# Nanobody design against a bacterial S26 family signal peptidase

Target sequence: MRSRKYSGPRRNRRLAPAPVVLRRVNGNSMLPTLADGQLVVARQTRDLTVGDVVIVTHDGLEKIKRIEHHEGDLVYLLGDNPSESTDSRTLGWLPAKTISAKVIWPKLTT

Starting nanobody, numbered sequentially along the chain: EVQLVESGGGLVQAGGSLGLSCSASGLTVSDYPNGWYRQAPGKQREFVARIFIDGDTDYADTVKGRFTISRDNAKNTVYLQMNSLKPEDTAVYYCSSLGPPPERYWGQGTLVTVSS

All structures here were modeled, and every effect on binding is an estimate that has not been tested experimentally.

## CDR2 and CDR3 at the target's D73, L74 and W93

The first variant changed G to A at position 99, in the binder's CDR3, and predicted binding was weaker. G99 had made a backbone hydrogen bond to the target's W93. The variant could not be placed reliably, so the fate of that bond was unknown.

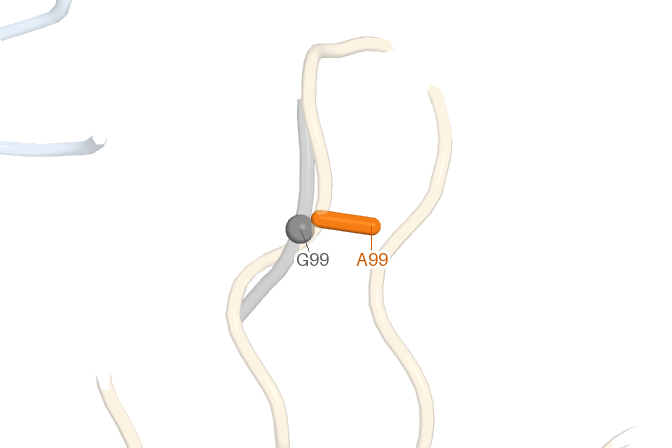
G to A at position 99, with no target residue near enough to draw; close-ups show old side chains in gray, new ones in orange and target residues in blue. These views use one predicted model apiece and draw its polar contacts as dashes; a bond that most other predictions lack is treated as absent in the text.

Combining F to L at position 52 and I to M at position 53, both in CDR2, with L to R at position 98 in CDR3 weakened predicted binding. The original residues had covered the target's L74, L94 and P95 (F52), L91 (I53) and W93 (L98). No dependable pose emerged, though poorer hydrophobic packing was a plausible cause.

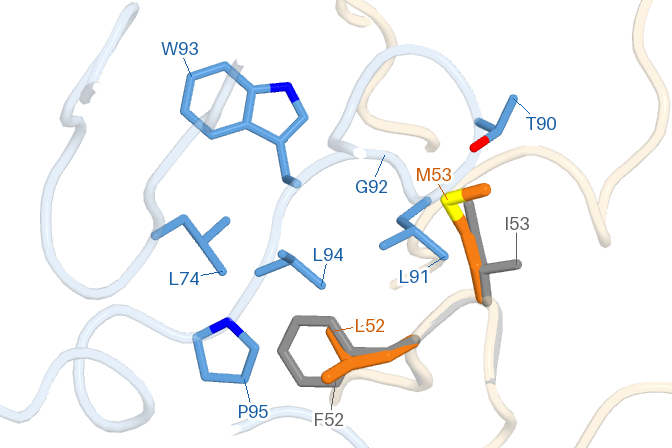
F to L at position 52 and I to M at position 53, overlaid on the baseline pose near target L74, L91, L94 and P95.

With R to I at position 50, in CDR2, predicted binding was weaker. R50 had formed a salt bridge with the target's D73 and rested against L74. Isoleucine cannot pair with an acid, which may explain the loss, although the new binding mode was uncertain.

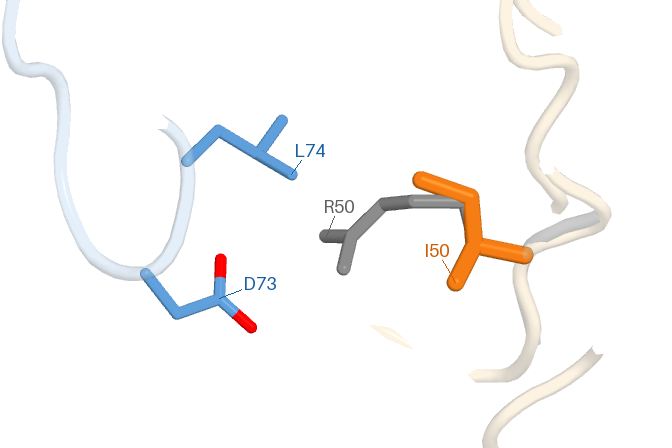
R to I at position 50, overlaid on the baseline pose beside target D73 and L74.

R to K at position 50 gave weaker predicted binding and no reliable pose. Since lysine kept the positive charge, the target's D73 and L74 seemed to favor arginine's longer reach or its flat guanidinium group.

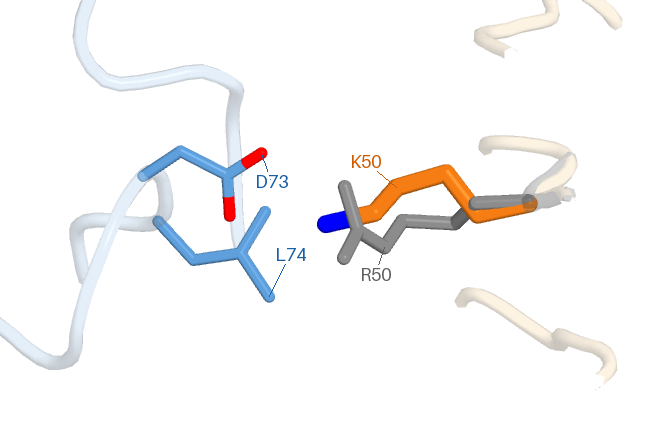
R to K at position 50, overlaid on the baseline pose beside target D73 and L74.

The next variant joined R to T at position 50, F to L at position 52 and L to I at position 98. Binding was predicted to be weaker. It lacked both the partner for the target's D73 and the ring against L74, L94 and P95, but its placement was uncertain and no single edit could be blamed.

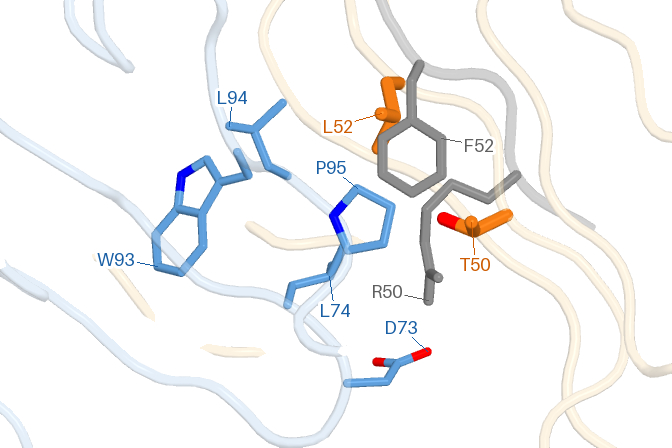
F to L at position 52 and R to T at position 50, with target D73, L74, L94 and P95.

G to R at position 99 left predicted binding about the same and was not kept. The backbone hydrogen bond to the target's W93 gave way to a glancing contact, and binder P101 left H69, Y76 and W93. Binder L98, P100 and P102 gained contacts with the target's E71, Y76 and H69, respectively, which may have compensated. Glycine was evidently not essential, and size alone could not explain the alanine result.

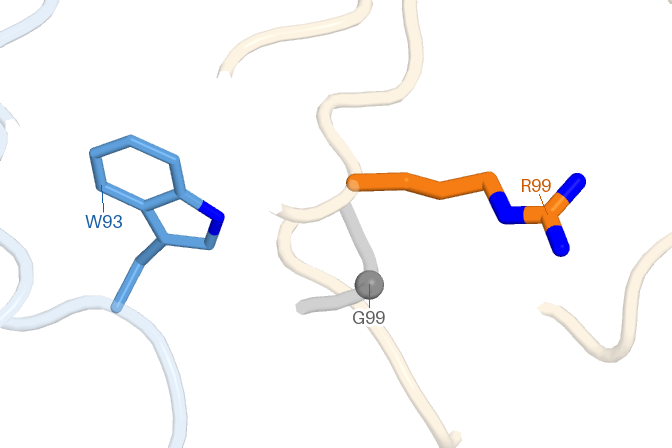
G to R at position 99, beside target W93.

R to M at position 50, D to I at position 54 and L to S at position 98 together made predicted binding weaker, with no trustworthy pose. Binder D54 had only grazed the target's H58, so losing the D73 salt bridge or the packing against W93 seemed the likelier cause. The starting design remained the baseline.

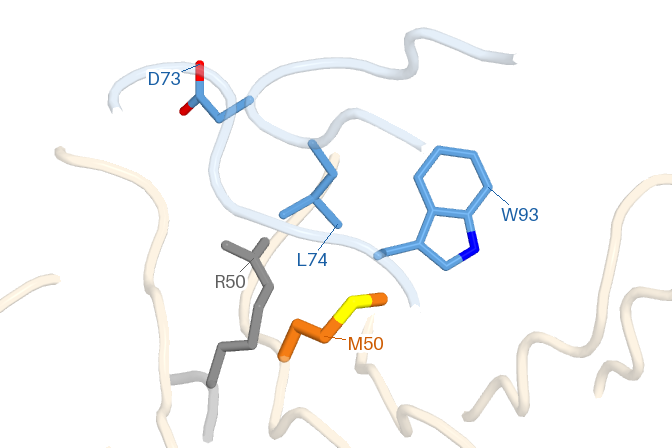
R to M at position 50, with target D73, L74 and W93.

## CDR1 and CDR2 along the target's L74 and L91

One variant paired two CDR1 edits, Y to N at position 32 and P to L at position 33, with I to S at position 53. Predicted binding was stronger, and it became the baseline. L33 reached the target's L74 while keeping the W93 contact that proline had made. Position 32 had no lasting contact before or after, and S53 only brushed the target's T90 and L91. The added leucine packing may have helped, but was not isolated.

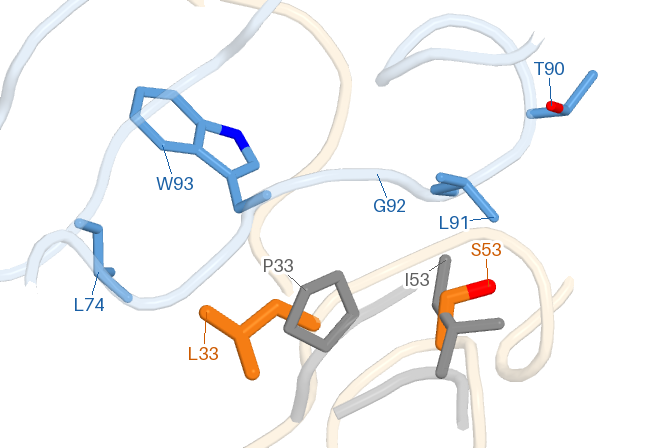
P to L at position 33 and I to S at position 53, with target L74, T90, L91 and W93.

After L to S at position 33, F to I at position 52 and G to N at position 99, predicted binding was much weaker. L33 and F52 had both lain against the target's L74 and W93, while G99 had hydrogen-bonded to W93. Shrinking both hydrophobic residues probably undermined that patch, though no reliable pose confirmed it.

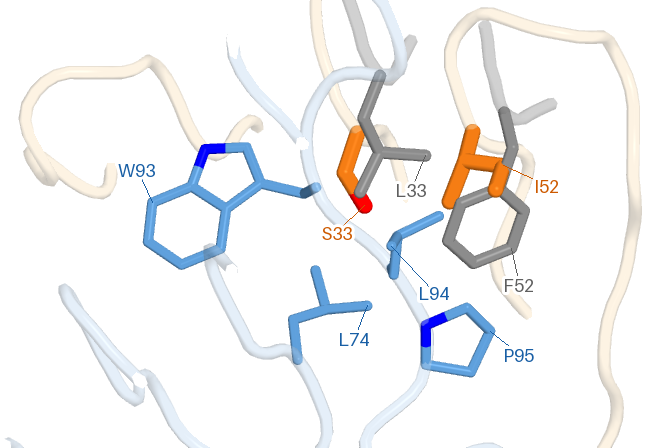
F to I at position 52 and L to S at position 33, with target L74, W93, L94 and P95.

S to I at position 53 strengthened predicted binding. Isoleucine restored the packing against the target's L91, suggesting that this leucine favors a nonpolar partner over a small hydroxyl group. The new baseline carried N32 and L33 with the original I53.

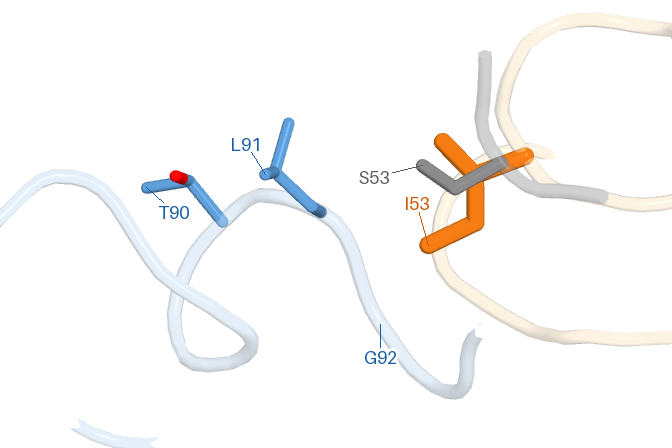
S to I at position 53, with target T90, L91 and G92.

## The loops around the target's Y76, W93 and P95

Changing P to L at position 100, in CDR3, led to weaker predicted binding. Leucine settled against the target's Y76, which proline had hardly reached, so the contacts did not explain the result. Proline's rigid ring may have helped shape the loop.

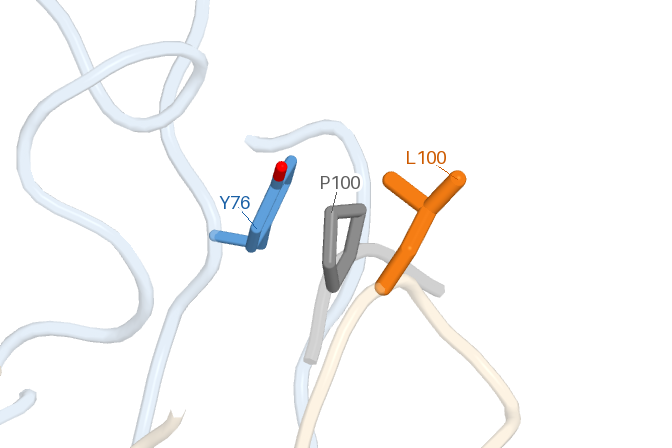
P to L at position 100, beside target Y76.

F to Y at position 52, I to W at position 53 and L to F at position 98 together gave far weaker predicted binding. They enlarged the side chains facing the target's L74, L91 and W93, respectively. Crowding was possible, but without a credible pose it could not be located.

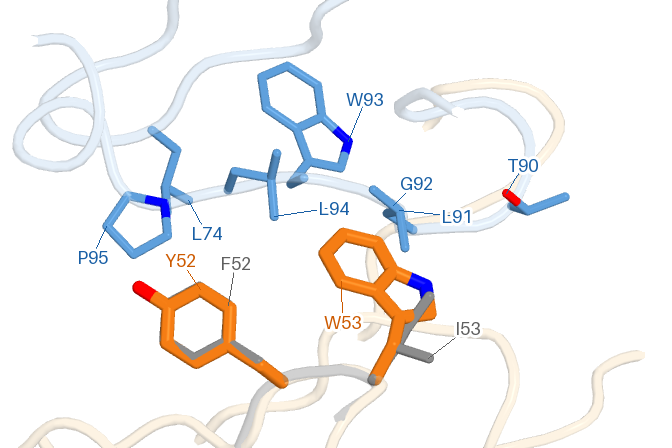
F to Y at position 52 and I to W at position 53, overlaid on the baseline pose near target L74, L91, W93 and P95.

On its own, F to Y at position 52 left predicted binding essentially unchanged, and the baseline kept F52. Either ring covered the target's L74, L94 and P95. The preceding loss therefore probably arose from the other edits or their combination.

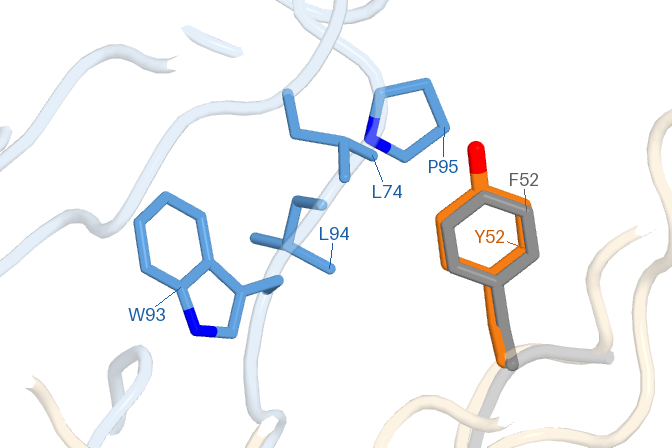
F to Y at position 52, with target L74, W93, L94 and P95.

For L to E at position 33, F to Y at position 52 and P to N at position 100, the prediction was weaker binding. N100 gained hydrogen bonds to the target's H69 and Y76, and Y52 added contact with W93. Within CDR3, P101 left the target's H69 and Y76 while P102 met H69 and W93. E33 stayed against the target's L74, and placing a charge on that nonpolar surface, or losing the proline, may have outweighed the new bonds.

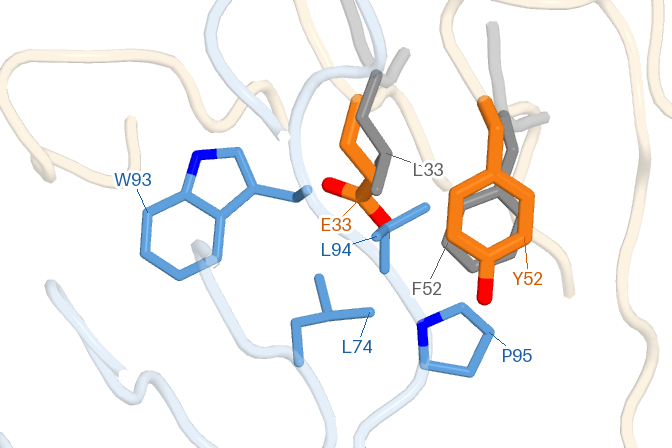
F to Y at position 52 and L to E at position 33, with target L74, W93, L94 and P95.

A variant with L to N at position 33, F to S at position 52 and L to Y at position 98 had much weaker predicted binding. Small polar residues replaced hydrophobic partners of the target's L74, a likely cost. The pose was too uncertain to show how tyrosine fared at the target's W93.

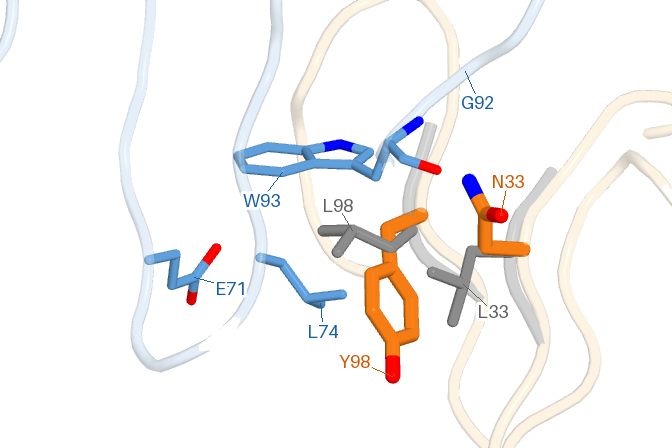
L to Y at position 98 and L to N at position 33, overlaid on the baseline pose near target E71, L74 and W93.

F to Y at position 52, T to E at position 57 and L to W at position 98 produced stronger predicted binding, and all were kept. Where L98 had met only the target's W93, W98 spanned E71, L74 and W93. Binder P100 gained the target's Y76, R89 and G92 as P101 left H69, Y76 and W93. Y52 kept the same partners and had been neutral alone, and E57 in CDR2 made no lasting contact. The broad tryptophan ring was thus the likeliest contributor, though it was never tried separately.

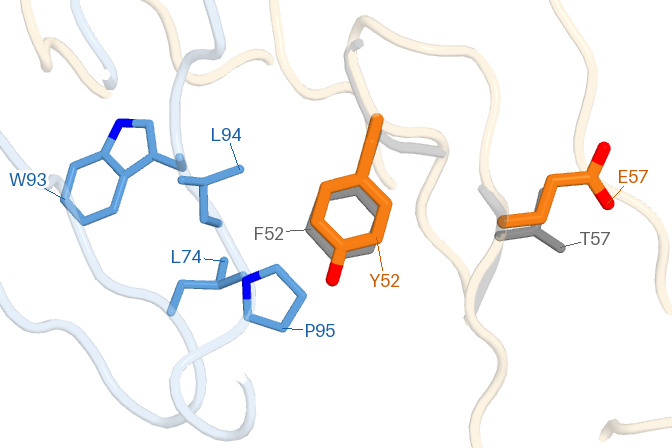
F to Y at position 52 and T to E at position 57, with target L74, W93, L94 and P95.

## The interface as a whole

That last variant was the best overall, differing from the start by N32, L33, Y52, E57 and W98. Its predicted binding was far stronger than the starting design's, and its interface was modeled with moderate confidence.

Final sequence: EVQLVESGGGLVQAGGSLGLSCSASGLTVSDNLNGWYRQAPGKQREFVARIYIDGDEDYADTVKGRFTISRDNAKNTVYLQMNSLKPEDTAVYYCSSWGPPPERYWGQGTLVTVSS

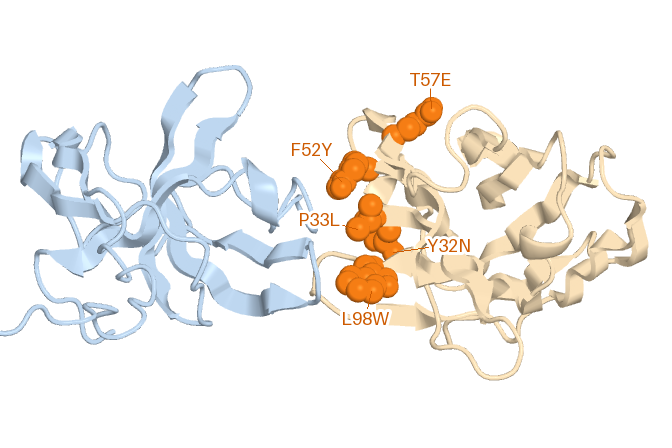
The final complex, with the target in pale blue, the binder in pale orange and side chains that differ from the start as orange spheres.

The predictions favored hydrophobic coverage of the target's L74, L91, W93, L94 and P95. On the binder, that meant an aromatic F or Y at position 52 and isoleucine at 53, along with leucine at 33 and tryptophan at 98, the last two supported only by combined edits. Salt bridges accompanied this patch, from binder R50 to target D73 and from the unedited R104 to target E71. Binder P100 and P102 covered the target's Y76.

The predictions argued against replacing R50, even with lysine, and against serine at 53, alanine at 99 or leucine at 100. Combinations with a polar residue at 33 or a nonaromatic one at 52 consistently gave weaker predicted binding. New contacts alone were not enough: the favored designs extended the nonpolar packing while keeping the charge pairs.